The surface that this nanobody covers on its target, a BrnT family toxin, is made of an N-terminal loop, the strand that follows it, a neighbouring strand and one face of a helix. It offers exposed backbone, several hydrophobic side chains and a scattering of charges. Every structure here, and every rise or fall in binding, comes from computation, with no measurement to confirm it.

The target sequence is: MIDLHRVEGFEWDPGNARKNEKHGVTQAEAEQIFVNEPLLLLADDKHSHREARFYALGKTNEERLLHISFTFRGNGTRIRIISARPMHRKERSIYEQKTP

The starting nanobody is: DVQLQESGGGSVQAGGSLTLSCTASGLSFGPLRMGWYRQAPGKERELIATIRSNGNTEYKDSVQGRFIITRDNTGDNTKSTVTLQMNRLKPEDTAVYYCNTFTLRGRPGTWGQGTRVTVSS

Computed backbone of the complex, before any changes:
Amino acid sequence: MIDLHRVEGFEWDPGNARKNEKHGVTQAEAEQIFVNEPLLLLADDKHSHREARFYALGKTNEERLLHISFTFRGNGTRIRIISARPMHRKERSIYEQKTP
Amino acid sequence: DVQLQESGGGSVQAGGSLTLSCTASGLSFGPLRMGWYRQAPGKERELIATIRSNGNTEYKDSVQGRFIITRDNTGDNTKSTVTLQMNRLKPEDTAVYYCNTFTLRGRPGTWGQGTRVTVSS
């Protein structure tokens, strides 16, 4: 169970800030999906070798649909966004199907 | 690490005004709700004002119309400032005031040391 109850904020550094620029997603947009509903959270078993990774499907304040890859830091008190991009068609279908 | 620094407390006569400030740093808090609590001697800590990232505010009835919470989201992504303007202060407002950033699920986050406000009649 992916649990956000301890998250107090977001961790940014030059590495993850530059990745988000590639996809035209601002830091603010990437953060917003975590406070807007609906929000789908999934474990990323494929990329969780040394550090547990997750991805989220959610929407911004402007209704933009994003796919966010992230990890937890600080024993679950921080989210570090690894990448943020618009949802692909398959992801959008999953998102719309699982949200009432 | 999350760092919360409250300031602006002090002593003031009833009817006076004080401005409290809180700097929250170490993380981007952009979309998270922020707020002010207070704890009077012998009482439980109580939430008195909140502000969302979009500027929407909520106040406890006892401070509505006298206190104004504001939030500066124009700083960099590692620092946020929250201000509490306290007007028409009453002796009942005497307390230690704490700012807090709420978690994604709306629970209080890490607490700072607070700033003491004393209102004398």
């Amino acid at each position: 169970m992916i649990d956000l109850h301890r998250v107090e904020g977001f961790e940014w550094d030059p590495g993850n800030a530059r990745k988000n620029e590639k996809h035209g997603v601002t830091q603010a947009e990437a953060e917003q999906i975590f406070v807007n509903e609906p929000l789908l959270l999934l474990a990323d078993d494929k990329h969780s070798h040394r550090e547990a990774r997750f991805y989220a499907l959610g929407k911004t304040n402007e209704e933009r649909l994003l796919h966010i890859s992230f990890t937890f830091r600080g024993n679950g008190t921080r989210i570090r966004i690894i990448s943020a991009r618009p949802m692909h068609r398959k992801e959008r279908s999953i998102y719309e199907q699982k949200t009432p | 690490d999350v760092q919360l620094q409250e300031s602006g407390g002090g002593s003031v006569q009833a009817g006076g005004s004080l401005t409290l400030s809180c700097t929250a740093s170490g993380l981007s808090f952009g979309p998270l709700r922020m707020g002010w609590y207070r704890q009077a001697p012998g009482k439980e800590r109580e939430l008195i004002a909140t502000i969302r990232s979009n500027g929407n505010t909520e106040y406890k009835d006892s401070v509505q119309g006298r206190f104004i919470i504001t939030r500066d989201n124009t700083g960099d992504n590692t620092k946020s400032t929250v201000t509490l303007q306290m007007n028409r202060l009453k002796p009942e407002d005497t307390a230690v005031y704490y700012c807090n950033t709420f978690t994604l699920r709306g629970r209080p986050g890490t607490w700072g040391q607070g700033t003491r406000v004393t209102v004398s009649s």

Residues are numbered sequentially along each chain, without an antibody numbering scheme. In the binder's CDR1 loop, Leu27, Ser28, Pro31 and Leu32 meet the target around Glu8, Phe10 and Glu31. In its CDR3 loop, Thr103, Leu104 and Arg105 follow the target from Leu4 to Val7, while Thr110 hydrogen-bonds to the target's Glu8. Each trial makes one swap in the reference, meaning the best design so far, and we begin with the starting nanobody in that role.

Suppose I drop L104W from the panel: do I miss a better binder? No, binding is predicted to decline. The binder's Leu104 nestles among the target's Leu4, Val7 and Phe34 and shares a backbone hydrogen bond with Val7. The tryptophan variant cannot be placed reliably, perhaps because its double ring is too bulky for this hydrophobic patch.

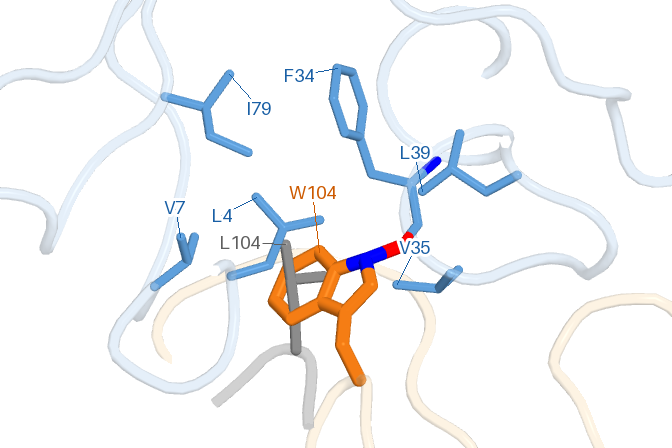
L104W is shown with the old side chain in gray, the new one in orange and target residues, including Leu4, Val7 and Phe34, in blue. These views use one predicted model apiece and draw its polar contacts as dashes; the text goes by what most predictions agree on, which may be fewer bonds.

What is the net effect of making L27N in the reference? A predicted loss of binding. Leu27, in CDR1, lies across the target's Glu8, Gly9, Phe10 and Arg78. Asparagine gives no dependable model of the complex, but a small polar amide would plausibly cover that stretch less well.

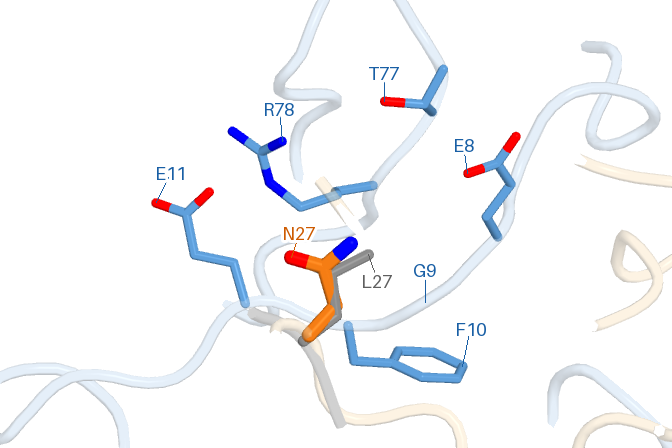
L27N is shown with the target's Glu8, Gly9, Phe10 and Arg78.

What affinity change should we expect from L104H? A decrease, by the prediction. Where the histidine settles is uncertain. It would bring polar ring nitrogens to the spot where leucine meets the target's Leu4, Val7 and Phe34, whose side chains offer no hydrogen-bond partners.

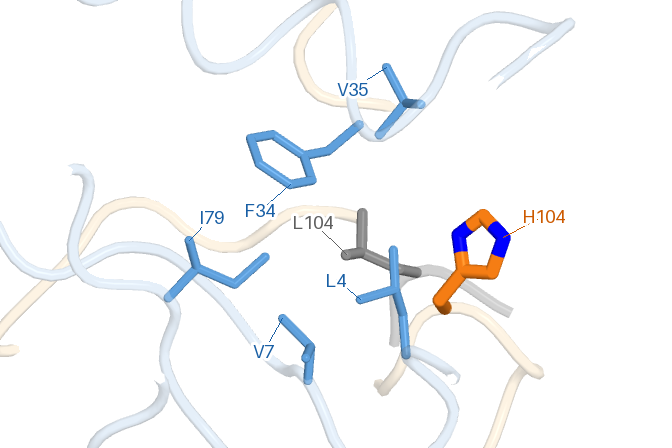
L104H appears beside the target's Leu4, Val7 and Phe34.

Can you tell me whether T103I improves or worsens binding? It is predicted to worsen it. Thr103, in CDR3, hydrogen-bonds to the backbone of the target's His5 and rests against His5, Arg6 and Val7. Isoleucine keeps the branched shape but trades the hydroxyl for more hydrocarbon. Its contacts are unresolved, so I can only infer that greasy bulk is unwelcome beside this loop.

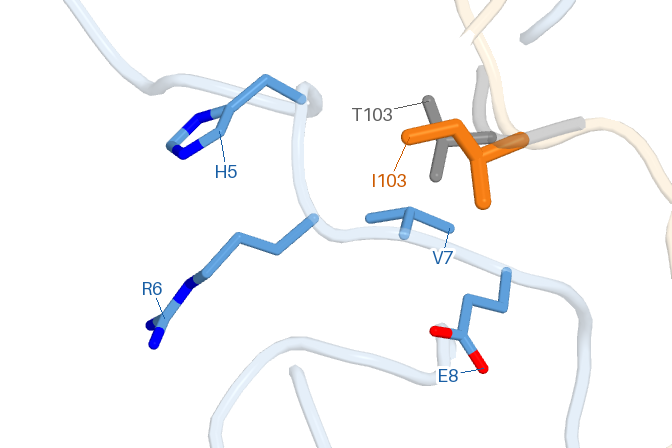
T103I is drawn with the target's His5, Arg6, Val7 and Glu8.

Would leaving out P31F cost us a better binder? No, its computed binding is weaker. The binder's Pro31 touches the target's Phe10, Glu31 and Val35, where strand and helix come together. No clear arrangement emerges for phenylalanine, which may both crowd this junction and relax the bend that proline imposes on CDR1.

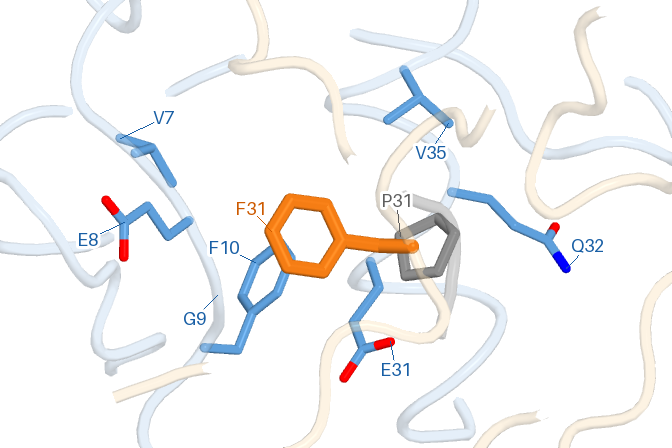
P31F is shown near the target's Phe10, Glu31 and Val35.

On balance, what does S28L do to binding? It lowers it in the model. The binder's Ser28 lies against the target's Phe10, pairs with it backbone to backbone, and also hydrogen-bonds to Glu31. The variant has no trustworthy placement, but leucine lacks a hydroxyl and needs more room, and either could matter.

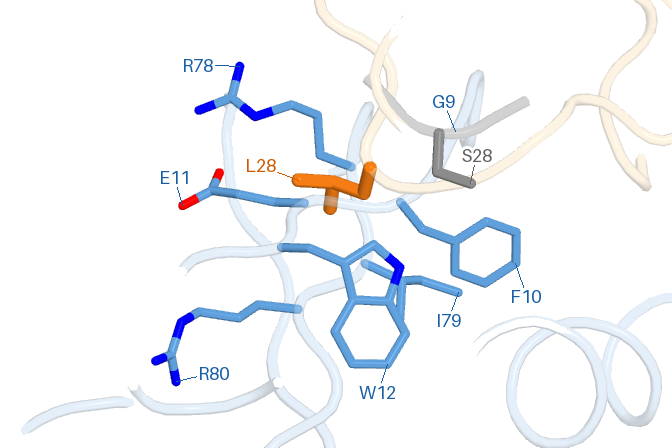
S28L is laid onto the earlier design's pose, near the target's Phe10, Trp12 and Arg78.

Which way is affinity expected to move with S28K? Downward. You might think a lysine could replace serine's hydrogen bond to the target's Glu31 with a salt bridge, but the modelling yields no reliable complex to support that. A long side chain may be hard to house where the two backbones run so close.

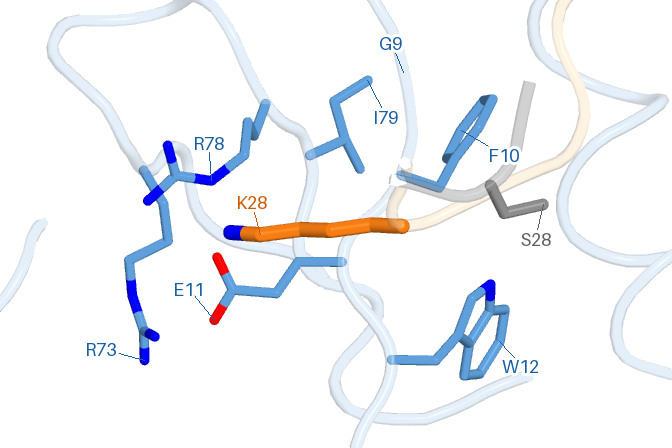
S28K is overlaid on the earlier design's pose, with the target's Phe10, Glu11 and Arg78.

Does T103G help binding or hurt it? Neither, as the prediction is about level, and the reference stays. Glycine gives up threonine's hydrogen bond to the target's His5 and only grazes Val7 and Glu8. Elsewhere, the binder's framework residue Asn77 comes to rest on the target's Gln27. That contact may offset the loss, or threonine may contribute little to begin with.

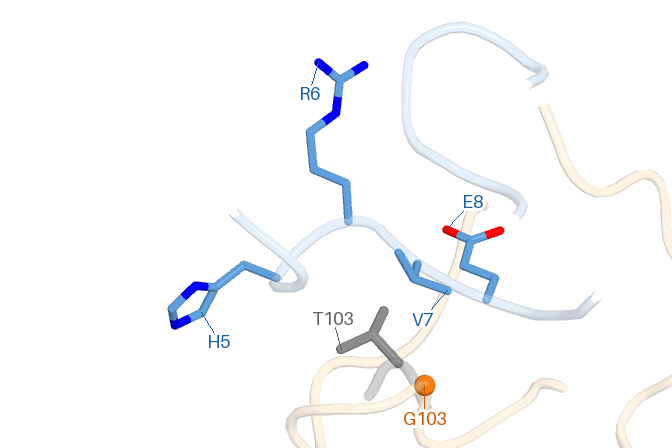
T103G appears alongside the target's loop from His5 to Glu8.

If I set L27H aside, am I passing over a better binder? No, modelled binding falls. Histidine has no well-defined position to compare with leucine's against the target's Gly9, Phe10 and Arg78. Like asparagine, it may be too polar for the modest surface it supplies.

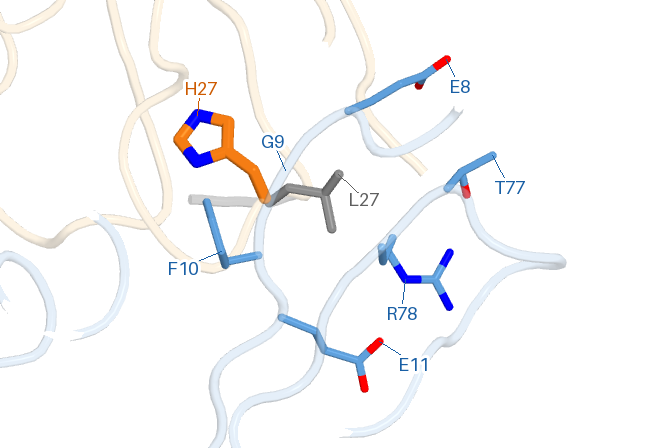
L27H is laid onto the earlier design's pose, beside the target's Gly9, Phe10 and Arg78.

What is the net result of G30I? A loss in predicted binding. Gly30, in CDR1, only brushes the target's Glu31, and the isoleucine variant cannot be positioned with any certainty. A branched hydrocarbon offers nothing to a carboxylate, and it could also restrict the shape of the loop.

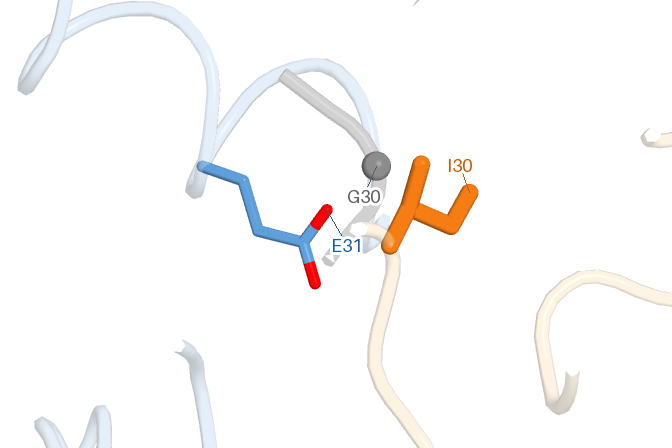
G30I is overlaid on the earlier design's pose, next to the target's Glu31.

What change in affinity do you expect for S28Y? The computed answer is a decrease. Tyrosine has a hydroxyl, but carries it much farther from the backbone, and nothing reliable shows it keeping serine's bonds to the target's Phe10 and Glu31. Together with leucine and lysine, it suggests that this position needs a small residue.

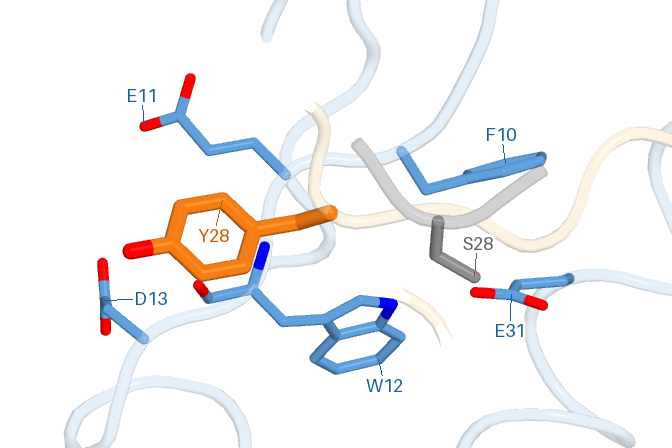
S28Y is set onto the earlier design's pose, with the target's Phe10, Trp12 and Glu31.

Is binding better or worse with L104F? Worse, according to the prediction. Phenylalanine is hydrophobic enough for the target's Leu4, Val7 and Phe34, yet it finds no convincing fit. Three different aromatic rings now fall short of leucine, so the patch probably selects for shape as well as greasiness.

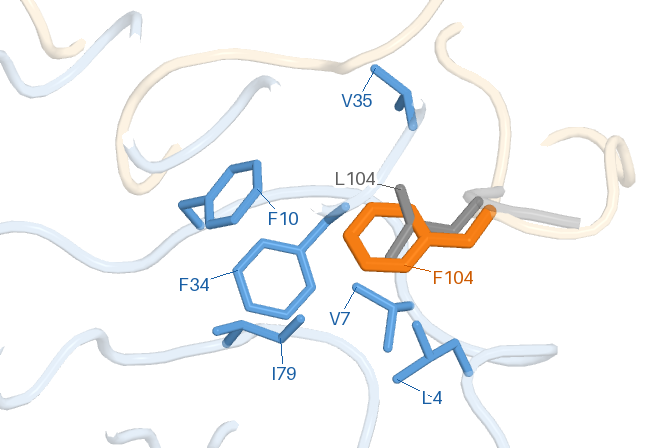
L104F is drawn among the target's Leu4, Val7, Phe10 and Phe34.

Would dropping L32K mean missing a better binder? No, binding is expected to weaken. Leu32, in CDR1, leans on the target's Glu8. Lysine supplies the opposite charge, but its placement is unsettled. That glutamate already hydrogen-bonds to the binder's Thr110, so it may be better served by a nonpolar neighbour than by another polar partner.

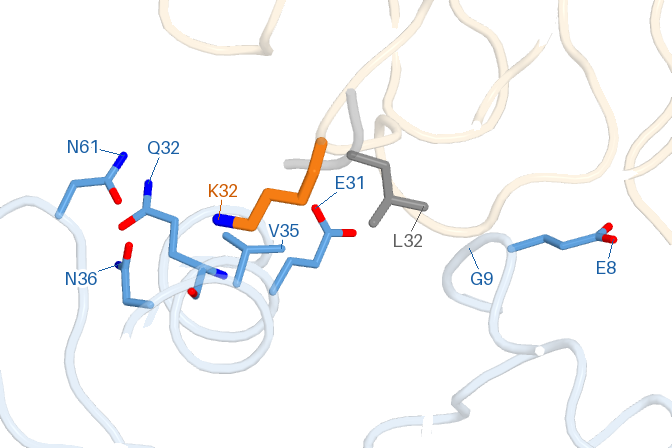
L32K is laid onto the earlier design's pose, with the target's Glu8, Glu31 and Val35.

What is the net effect when the reference takes on L27Y? A predicted gain in binding, and this variant becomes the reference. Where leucine touches the target's Glu8, Gly9, Phe10 and Arg78, tyrosine concentrates on Gly9 and Arg78, and the binder's Asn77 also picks up a contact with the target's Gln27. A broad aromatic face can lie well against glycine backbone and an arginine side chain, which may be what the smaller asparagine and histidine fail to provide.

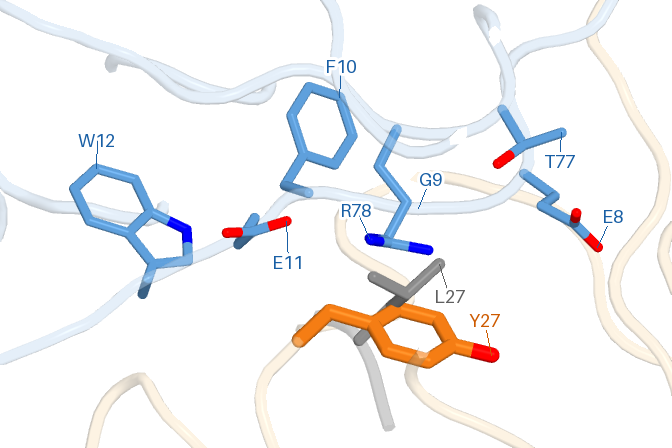
L27Y is shown with the target's Glu8, Gly9, Phe10 and Arg78.

With Tyr27 now in the binder, what is the expected affinity change for L32R? A large decrease. The leucine that rests on the target's Glu8 is gone, and no credible arrangement takes its place. Both lysine and arginine fare poorly here, which suggests that a nearby acid is not reason enough to install a long, positive side chain.

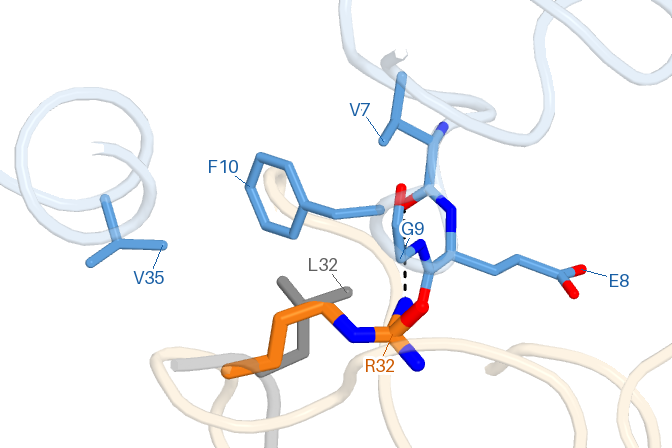
L32R appears near the target's Val7, Glu8 and Phe10.

Does P31F improve or worsen binding when it is made in this reference? It worsens predicted binding greatly. The binder's proline still sits against the target's Phe10, Glu31 and Val35, and phenylalanine again leaves the complex ill-defined. A loss in both backgrounds strengthens the case that the compact proline ring suits this spot.

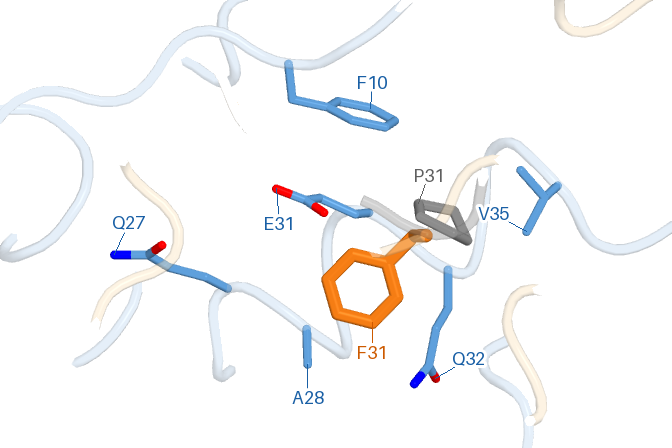
P31F is drawn with the target's Phe10, Ala28, Glu31 and Val35.

If G109Y comes off the panel, do we lose a better binder? No, computed binding drops sharply. Gly109, in CDR3, makes only glancing contact with the target's Glu8, and the tyrosine variant has no reliable placement, so the contacts do not explain a loss this large. One possibility is that a bulky residue disturbs the adjacent Thr110 of the binder and its bonds to that glutamate.

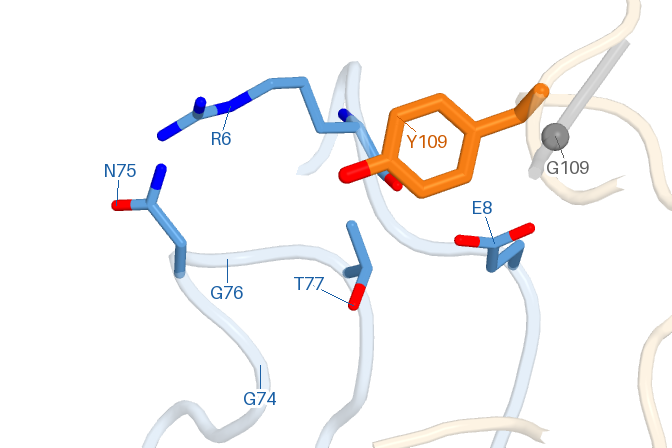
G109Y is overlaid on the earlier design's pose, near the target's Arg6, Glu8 and Asn75.

What does T103N do to binding overall? It brings a predicted gain, and joins L27Y in the reference. Threonine hydrogen-bonds to the backbone of the target's His5 and touches Arg6 and Val7, whereas asparagine lies against Arg6 and Glu8. The target's His5 now forms a backbone hydrogen bond with the binder's Arg105 instead. Given the earlier loss with isoleucine and the tie with glycine, I infer that a modest polar side chain helps CDR3 settle along this loop.

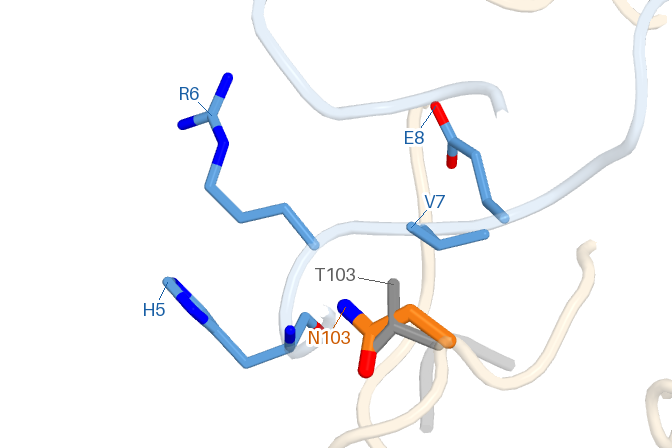
T103N is shown beside the target's His5, Arg6, Val7 and Glu8.

How is affinity expected to change with G30R? It rises in the prediction, and the swap is kept. Glycine scarcely reaches the target's Phe10 and Glu31, but arginine lies against Ala28 and Glu31 on the helix and forms a salt bridge with Glu31. The binder's Gly26 also gains a backbone hydrogen bond with the target's Trp12. Reach, flexibility and complementary charge probably explain why arginine helps where isoleucine does not.

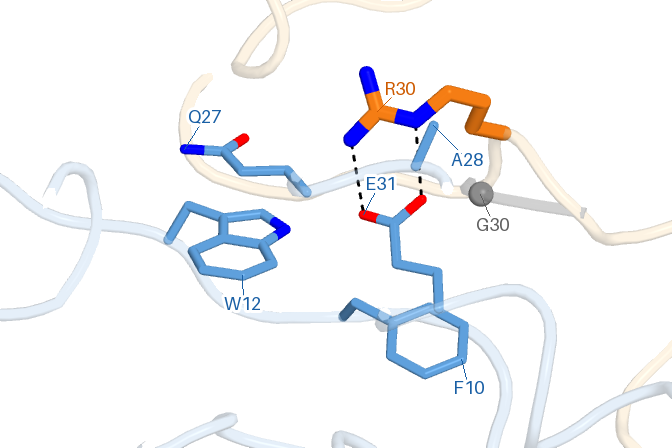
G30R appears with the target's Phe10, Trp12, Ala28 and Glu31.

The best design of the series is L27Y+G30R+T103N, which is predicted to bind far better than the start and has a confidently modelled interface.

Its sequence is: DVQLQESGGGSVQAGGSLTLSCTASGYSFRPLRMGWYRQAPGKERELIATIRSNGNTEYKDSVQGRFIITRDNTGDNTKSTVTLQMNRLKPEDTAVYYCNTFNLRGRPGTWGQGTRVTVSS

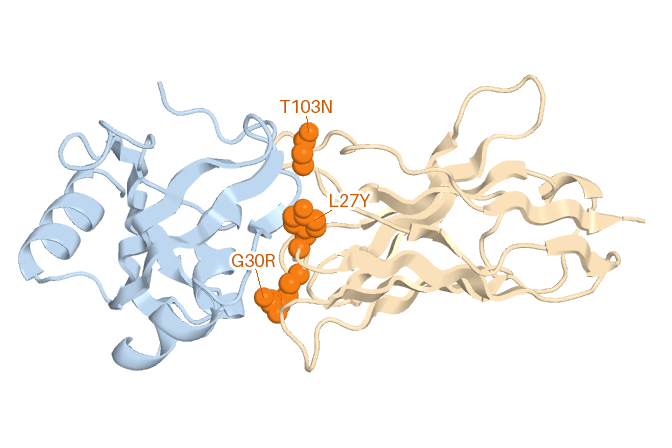
The whole final complex is shown with the target in pale blue, the binder in pale orange and the side chains that differ from the start as orange spheres.

So what does this target want from a binder? The predictions favor two loops fastened to it by backbone hydrogen bonds: the binder's Gly26 and Ser28 pair with the target's Trp12 and Phe10, and the binder's Leu104 and Arg105 with the target's Val7 and His5. Between these anchors, the target's Glu8 is flanked by the binder's Leu32, Thr101 and Asn103 and hydrogen-bonded by Thr110. From the binder's framework, Val2 touches the target's Arg78, and Asn77 hydrogen-bonds to the target's Gln27.

In CDR1, the favored side chains are a broad aromatic tyrosine at 27 against the target's Arg78, a small serine at 28 and a long, positive arginine at 30 to engage the target's Glu31, a compact proline at 31 and a nonpolar leucine at 32. In CDR3, they are a polar asparagine at 103, an aliphatic leucine at 104 for the target's hydrophobic patch, and glycine at 109.

The predictions argue against smaller polar residues at binder position 27, bulk at 28, 31 or 109, isoleucine at 30 or 103, aromatic rings at 104 and positive charge at 32. Added charge is favored only at position 30, where the modelled side chain can both reach its acidic partner and lie comfortably against the target.